Biochemist: The target is a polymerase nucleotidyl transferase domain-containing protein from Bacillota: MQKQVYSIDEIRKIVTPIAKQHGVDKVFLFGSYARGDATPASDVDLYVDAPKLRGLFALGGLYADLEDALQKSIDVVTTGSLKYNKDKAFLENLRKDRVLLYELS

The starting antibody Fv, numbered sequentially along each chain: VH: EVQLVQSGAEVKKPGESLKISCKGSGYTFTKLWVGWVRQMPGKGLEWMGYILMYADLTRYSEKFKVQVTISADKSISTAYLQWSSLKASDTAMYYCARRPRKSPPDRGNFVWGQGTLVTVSS VL: DIVMTQTPLSLSVTPGQPASISCRSSQSVVFNNGKTMLHWYLQKPGQSPQLLIYEASNRASGVPDRFSGSGSGTDFTLKISRVEAEDVGVYYCMQSLVLTDTFGQGTKVEIK

Predicted complex (target, then binder):
């Protein structure tokens, strides 16, 4: 049962080489996987800070690679998309619950 | 399209070691999970485990995690299935398969190898 | 592991007649976003498995429309509206919600 859901360390191992390849600045995990209450049906929720990614094809390429590697439904939130988010509860929970997976060194 | 090529059939004795291979081609092979499937004579298909070469991460079915070793050499786009000591019950057809891409909509479409027959007997 | 149970395990069909195969999972194979991770494969004699239906109800490329899939949650059905000689082989359902994937036991379909 426990091996039916990724650990945070496994998610980091999967995400890190993809984030590096795509030139992403930071990736945070949030949502059920970050809180520790994920199930096999849960999305993997990722906040991506990638100011160098230009255009829909670049972001789409990142999304496709992450989804393929994680083999899970994923939800990707970007710094740009958060700028327009008015849901204060969501933004506060994201700030409180996020776990750093990758940061460009 | 990507084609997986497996090593040739093997005839072995109990107690011998064996390492069989699965070579992919194409630009994304090392970025996708590659798994091994056992099919015992006259029996169904069983997933044994998987490797994601790019992340050096393996996952085993509980049944197989102490029976076999899954490894890879990503520089040559090759996955391996290995036994340290074969048993007669290891006689089976072994397939490798690359898991499907999630995008585009062709989900569930694995790319299979041709199979490697392993016979373990006297 | 998610256990997949197929019925029947063997099916002998007169050419041109319909066939129906059932698959039950030990737990739901549906993501929270509604995607159903249940697929159907055919393994013809001496061949690797071939995809027929993905995500419960979608025919794979090149699959004839006499094949259809249906179901929800834990109970799934593959139907062949008119069985033809080329349909002989073993049919498997498979879940892909949880890595590792799991196959059903297989249903052998043969012609009378």
């Amino acid at each position: 049962m426990q091996k039916q859901v990724y650990s945070i360390d496994e998610i980091r191992k999967i995400v890190t080489p993809i984030a590096k390849q795509h030139g992403v600045d930071k990736v945070f995990l949030f949502g059920s996987y970050a809180r520790g209450d994920a199930t096999p049906a849960s999305d993997v929720d990722l906040y991506v800070d990638a100011p160098k990614l230009r255009g829909l094809f670049a972001l789409g390429g990142l999304y496709a690679d992450l989804e393929d590697a994680l083999q899970k439904s994923i939800d990707v939130v970007t710094t740009g998309s958060l700028k327009y988010n008015k849901d204060k509860a969501f933004l506060e929970n994201l700030r409180k619950d996020r776990v750093l997976l990758y940061e460009l060194s | 399209e990507v084609q997986l090529v497996q090593s040739g059939a093997e005839v072995k004795k109990p107690g011998e070691s064996l390492k069989i291979s699965c070579k992919g081609s194409g630009y994304t092979f090392t970025k996708l999970w590659v798994g091994w499937v056992r099919q015992m004579p006259g029996k169904g298909l069983e997933w044994m485990g998987y490797i994601l070469m790019y992340a050096d991460l393996t996952r085993y079915s509980e049944k197989f995690k102490v029976q076999v070793t899954i490894s890879a050499d990503k520089s040559i786009s090759t996955a391996y299935l290995q036994w340290s000591s074969l048993k007669a019950s290891d006689t089976a057809m072994y397939y490798c398969a690359r898991r499907p891409r999630k995008s585009p909509p062709d989900r569930g479409n694995f790319v299979w190898g041709q199979g490697t027959l392993v016979t373990v007997s006297s | 592991d998610i256990v997949m149970t197929q019925t029947p395990l063997s099916l002998s069909v007169t050419p041109g007649q319909p066939a129906s195969i059932s698959c039950r999972s030990s737990q739901s194979v549906v993501f929270n976003n509604g995607k159903t991770m249940l697929h159907w494969y055919l393994q013809k004699p001496g061949q690797s498995p071939q995809l027929l239906i993905y995500e419960a109800s979608n025919r794979a490329s090149g699959v004839p429309d006499r094949f259809s899939g249906s179901g929800s949650g834990t109970d799934f059905t593959l139907k062949i509206s008119r069985v033809e000689a080329e349909d002989v082989g073993v049919y498997y359902c498979m879940q892909s919600l949880v890595l590792t994937d799991t196959f059903g036991q297989g249903t052998k379909v043969e012609i009378k």

Structural biologist: All structures and binding effects here are computed, not measured.

Biochemist: Heavy K102 touches target E67, D68 and Q71; light M37 has no lasting contact. Does heavy K102->R/light M37->L hurt predicted binding?

Structural biologist: No, it helps, and this variant becomes the running best. Arginine keeps the packing and the backbone hydrogen bond to target D68, and leucine stays unengaged, so the contacts don't explain the gain.

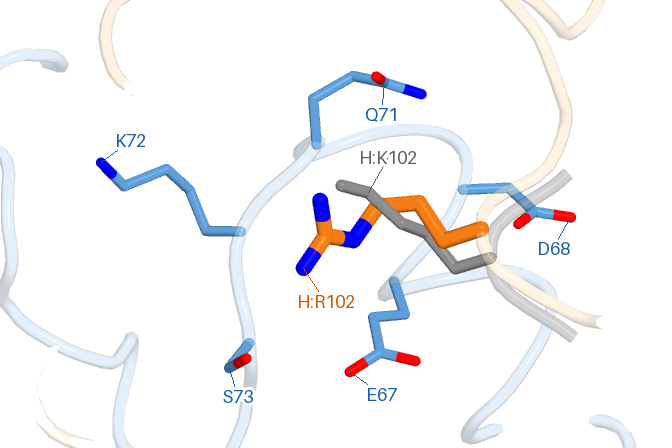
Heavy K102->R, old side chain gray and new orange, with target E67, D68 and Q71 in blue. Throughout, dashed lines are the polar contacts of just the one model drawn; the description keeps to bonds found in a majority of the models.

Biochemist: Heavy R59 salt-bridges target E10, lies against Y6 and hydrogen-bonds V5's backbone; light N33 has no regular partner. True or false: heavy R59->D/light N33->Q weakens predicted binding.

Structural biologist: True, greatly, and no reliable pose emerges. Aspartate may be repelled by target E10.

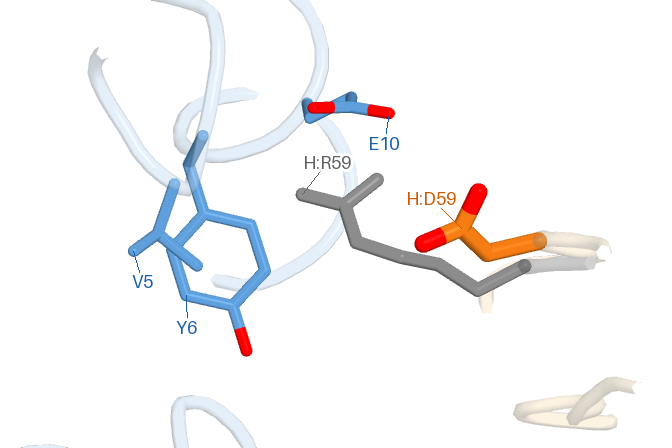
Heavy R59->D overlaid on the earlier pose, with target V5, Y6 and E10.

Biochemist: Heavy A55 grazes target K13 and I14. Is heavy A55->G/R59->F/R102->Q, which also replaces the partners of target E10 and E67, predicted to bind more poorly than the running best?

Structural biologist: Yes, much more poorly. Glutamine preserves its position's contacts, but glycine only brushes target K13, and phenylalanine Q2. Losing the E10 salt bridge probably contributes.

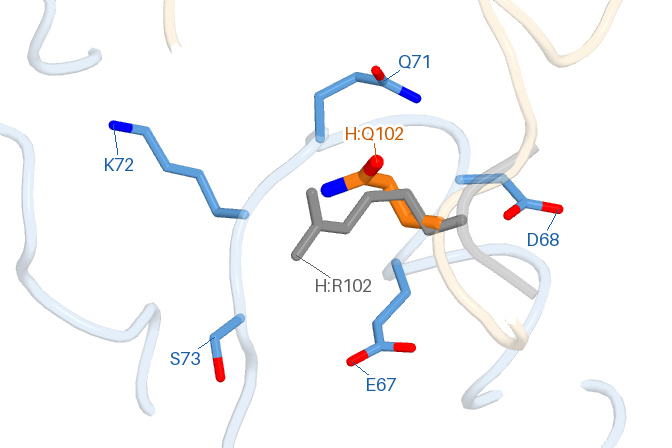
Heavy R102->Q with target E67, D68 and Q71.

Biochemist: Heavy L32 rests on target D68, heavy L57 on target E10 and I14, and light N32 grazes target D43. Evaluate heavy L32->N/heavy L57->N/light N32->I: better, worse or equivalent?

Structural biologist: Far worse in the prediction, with no dependable pose. Polar asparagines may be poor substitutes for the leucines' nonpolar packing.

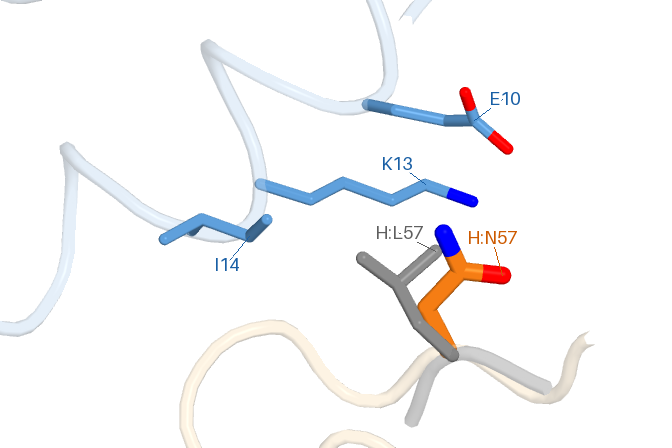
Heavy L57->N overlaid on the earlier pose, with target E10, K13 and I14.

Biochemist: Heavy A55->D/heavy R102->Q/light N32->F changes residues beside target I14, E67 and D43, respectively. Claim: it binds about as well as the running best.

Structural biologist: False; predicted binding is far worse, and its placement is uncertain. Aspartate may be unwelcome beside hydrophobic target I14, though that mutation isn't isolated.

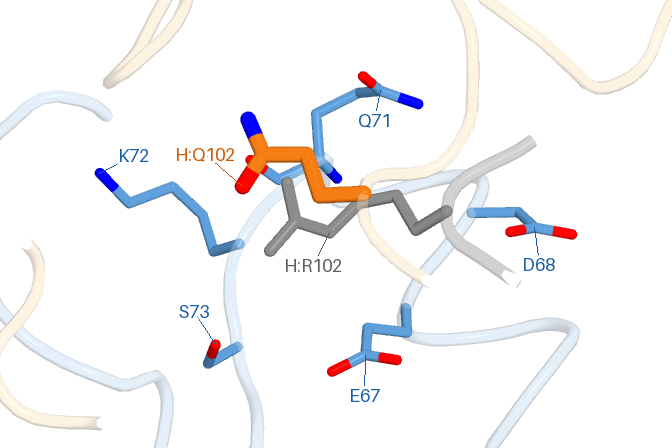
Heavy R102->Q overlaid on the earlier pose, with target E67, D68 and Q71.

Biochemist: Heavy L57 covers target E10 and I14, heavy R99 hydrogen-bonds target Q71, and light L97 lacks a stable contact. Does heavy L57->N/heavy R99->Y/light L97->F hurt?

Structural biologist: Yes, modelled binding falls sharply, leaving no convincing pose. Asparagine at heavy 57 is again a suspect, again with company.

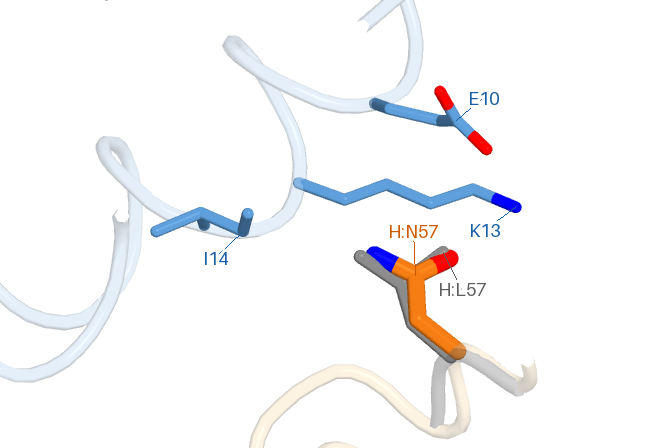
Heavy L57->N overlaid on the earlier pose, with target E10 and I14.

Biochemist: Heavy Y54 contacts target I14, P17, I18 and A69, hydrogen-bonding I14's backbone. Light F31 touches target K72; heavy P104 is unengaged. True or false: heavy Y54->L/heavy P104->G/light F31->A weakens binding.

Structural biologist: False, it is predicted to bind more strongly and becomes the running best. Leucine retains target P17 and I18, alanine grazes A41, and glycine stays free. Heavy K31 gains a salt bridge to target D65, and heavy R102 a hydrogen bond to target S73. Together, the smaller residues may let the loops settle better.

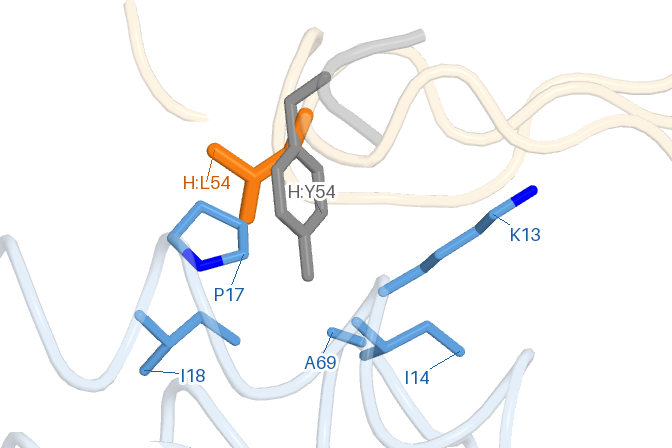
Heavy Y54->L with target I14, P17, I18 and A69.

Biochemist: Heavy L52 meets target I14 and A69, heavy L57 target E10 and I14, and heavy R99 target Q71. Is heavy L52->I/L57->V/R99->S a poorer binder?

Structural biologist: Yes, much poorer by prediction. Isoleucine keeps only target I14, valine moves to K13, and serine touches Q71 without a hydrogen bond. Looser packing around I14 may contribute.

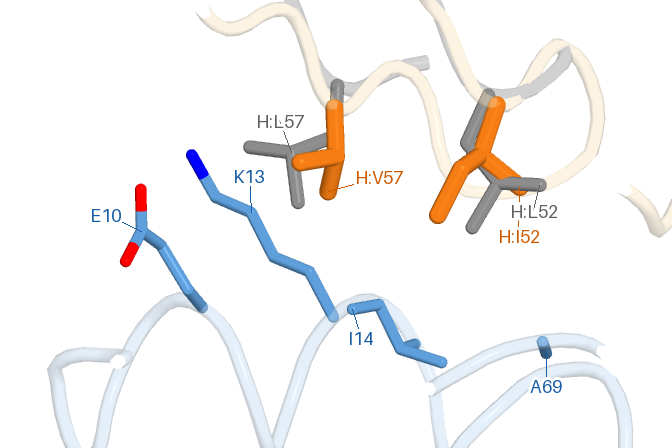
Heavy L52->I/L57->V with target E10, K13, I14 and A69.

Biochemist: Heavy W33 hydrogen-bonds target A69's backbone and leans on Q71; heavy R59 holds target V5, Y6 and E10. How does heavy W33->S/R59->A rate?

Structural biologist: As a far worse predicted binder. Neither small replacement maintains contact, which probably leaves this patch underfilled.

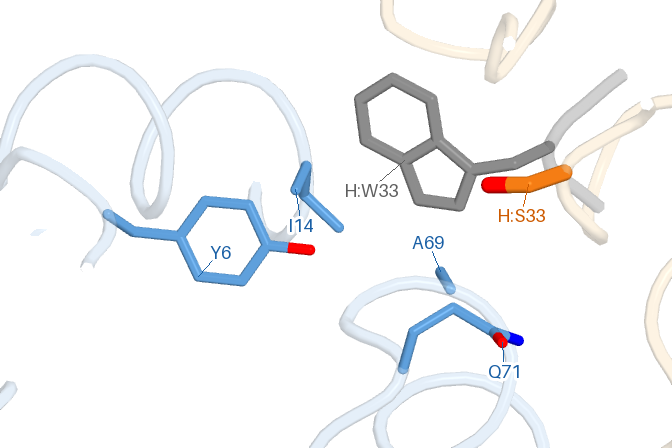
Heavy W33->S with target A69 and Q71.

Biochemist: Heavy A55 touches target I14, heavy R101 salt-bridges target D68, and heavy R102 contacts target E67, D68 and Q71 through S73. Claim: heavy A55->L/R101->N/R102->N matches the running best.

Structural biologist: False; computed binding is much weaker. Heavy N102 keeps most contacts, but heavy N101 merely brushes target D68. Heavy L55 reaches target I14 and P17 while heavy L52 and L54 lose packing there. Both the missing salt bridge and crowding could matter.

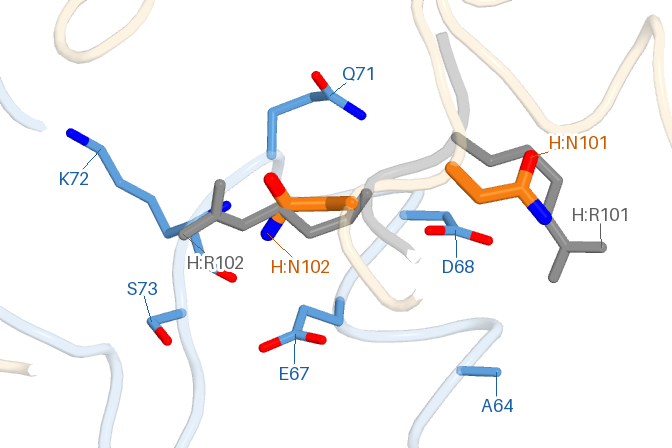
Heavy R101->N/R102->N with target E67, D68, Q71 and K72.

Biochemist: Heavy L32->Y/R102->F replaces the leucine on target D68 and the arginine reaching target S73. Does it hurt?

Structural biologist: No, predicted binding is essentially unchanged. Tyrosine loses contact, while heavy S103 gains hydrogen bonds to target D68. Phenylalanine covers the arginine's surface and keeps its backbone bond, suggesting charge is dispensable there.

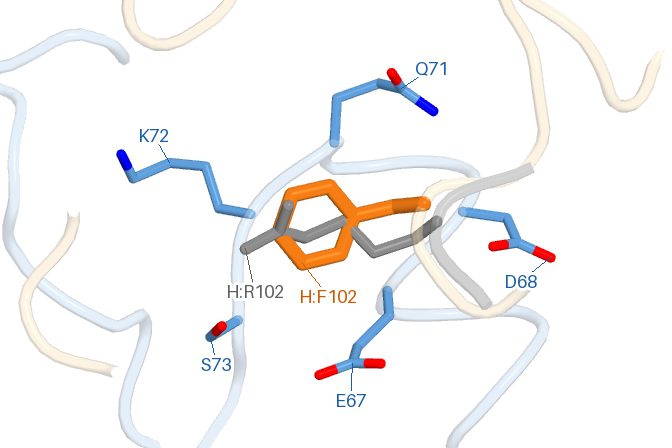
Heavy R102->F with target E67, D68, Q71, K72 and S73.

Biochemist: True or false: heavy A55->Y/R59->M, changing partners of target I14 and E10, weakens binding.

Structural biologist: False; predicted binding barely changes, though the pose shifts. Methionine touches target M1, while tyrosine lies against P17, I18 and Q21 and hydrogen-bonds D65. These contacts may offset the lost salt bridge.

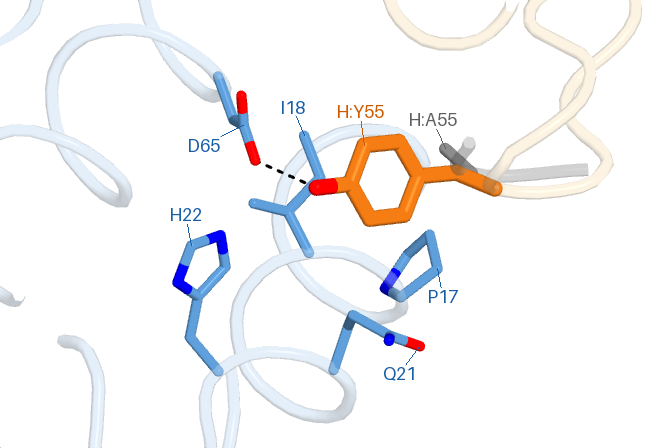
Heavy A55->Y with target P17, I18, Q21 and D65, the old binder overlaid on the new pose.

Biochemist: Heavy L32 sits on target D68, heavy L54 on target P17 and I18, and heavy L57 on target E10 and I14. Is heavy L32->I/L54->V/L57->I poorer than the running best?

Structural biologist: No, it is predicted to be equivalent. The replacements touch target D68, P17, and K13 with I14, respectively. Staying aliphatic probably preserves enough packing.

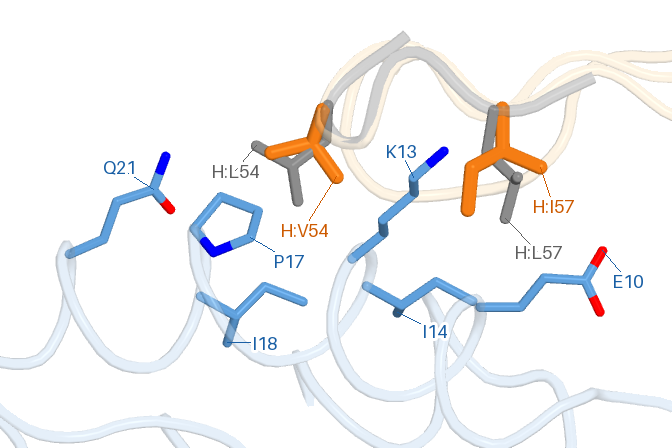
Heavy L54->V/L57->I with target K13, I14 and P17.

Biochemist: Heavy R102 still reaches target K72 and S73; light A31 grazes target A41. Evaluate heavy R102->K/light A31->L.

Structural biologist: Equivalent in predicted binding. Lysine keeps target E67, D68 and Q71 but loses K72 and S73, while leucine sits more fully against A41. These small changes may cancel.

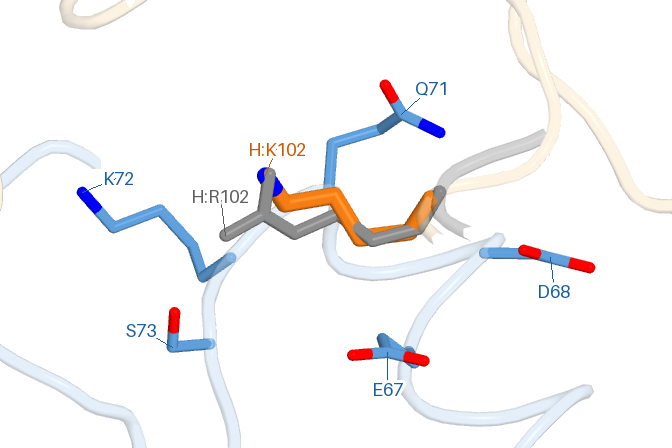
Heavy R102->K with target E67, D68, Q71, K72 and S73.

Biochemist: Heavy K31 salt-bridges target D65, and heavy R99 hydrogen-bonds target Q71. Claim: heavy K31->Q/R99->Q and the running best bind about equally.

Structural biologist: True, as modelled. Heavy Q31 hydrogen-bonds target Q21 instead, and heavy Q99 still touches target Q71, so neither charge seems essential. None of these equivalent variants is carried forward.

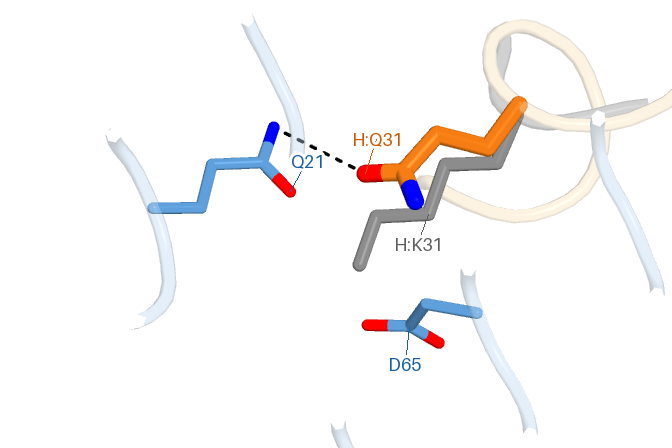
Heavy K31->Q with target Q21 and D65.

Biochemist: Heavy W33 engages target A69 and Q71; heavy M53 has no persistent contact. Does heavy W33->P/M53->S hurt?

Structural biologist: No, predicted binding improves, making this the running best. Proline keeps target Q71 but loses the A69 hydrogen bond; serine remains unengaged. Light L97 gains target A41 and K72, and heavy R59's hydrogen bond moves from target V5's backbone to K3's. The pair may subtly reseat the antibody.

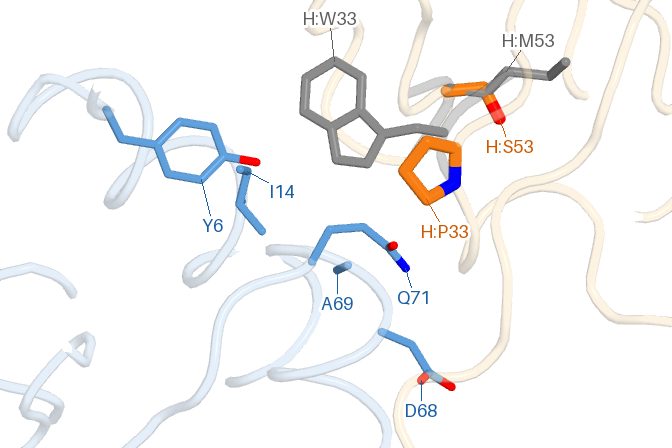
Heavy W33->P/M53->S with target A69 and Q71.

Biochemist: Heavy L57 lies against target E10 and I14; heavy R101 pairs with target D68. True or false: heavy L57->D/R101->W weakens binding.

Structural biologist: True, predicted binding drops steeply, with no trustworthy pose. Aspartate probably repels target E10, and tryptophan cannot salt-bridge D68.

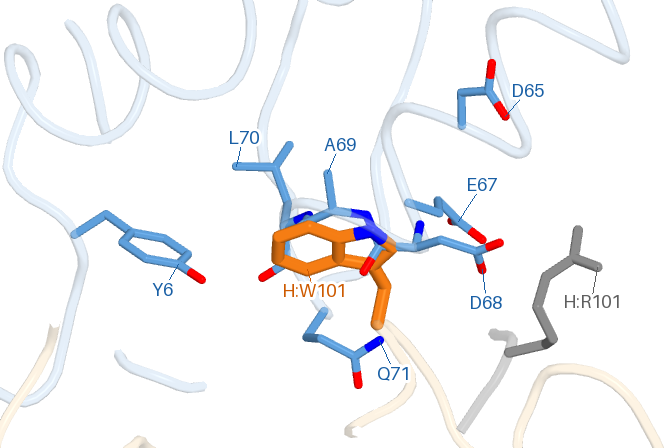
Heavy R101->W overlaid on the earlier pose, with target D65, E67 and D68.

Biochemist: Which design is best overall?

Structural biologist: The one carrying heavy W33->P/M53->S/Y54->L/K102->R/P104->G and light F31->A/M37->L. It has a confidently modelled interface and is predicted to bind far better than the start.

Its sequence: VH: EVQLVQSGAEVKKPGESLKISCKGSGYTFTKLPVGWVRQMPGKGLEWMGYILSLADLTRYSEKFKVQVTISADKSISTAYLQWSSLKASDTAMYYCARRPRRSGPDRGNFVWGQGTLVTVSS VL: DIVMTQTPLSLSVTPGQPASISCRSSQSVVANNGKTLLHWYLQKPGQSPQLLIYEASNRASGVPDRFSGSGSGTDFTLKISRVEAEDVGVYYCMQSLVLTDTFGQGTKVEIK

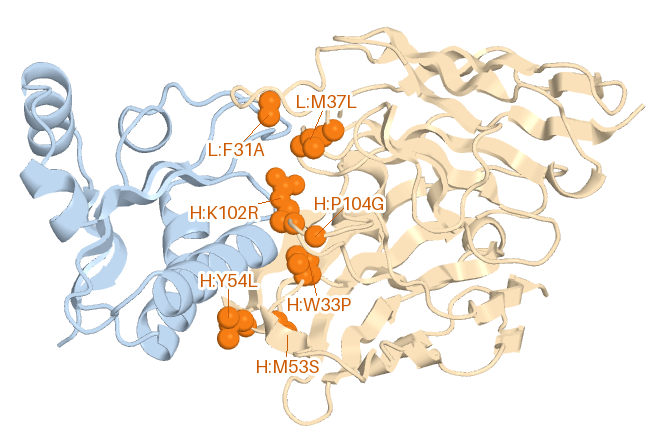
The final complex, target pale blue and binder pale orange, with side chains that differ from the start as orange spheres.

Biochemist: What does this target want from a binder?

Structural biologist: The mutations come in groups, so individual roles are inferred. The predictions favor aliphatic side chains at heavy 52, 54 and 57 against the target helix bearing I14, P17 and I18, and arginines at heavy 59 and 101 for target E10 and D68.

Heavy 102 supplies packing and a backbone hydrogen bond, accepting arginine, lysine or phenylalanine, while heavy 31 and 99 tolerate glutamine. Proline at heavy 33, alongside heavy S53, fits against target Q71. Light 32 and 97 to 99 complete the interface on the target's loops around Q4, P40 and A41.

The predictions disfavor aspartate at heavy 55, 57 or 59, polar residues at heavy 57, and giving up the salt bridges to target E10 or D68 without substantial compensation.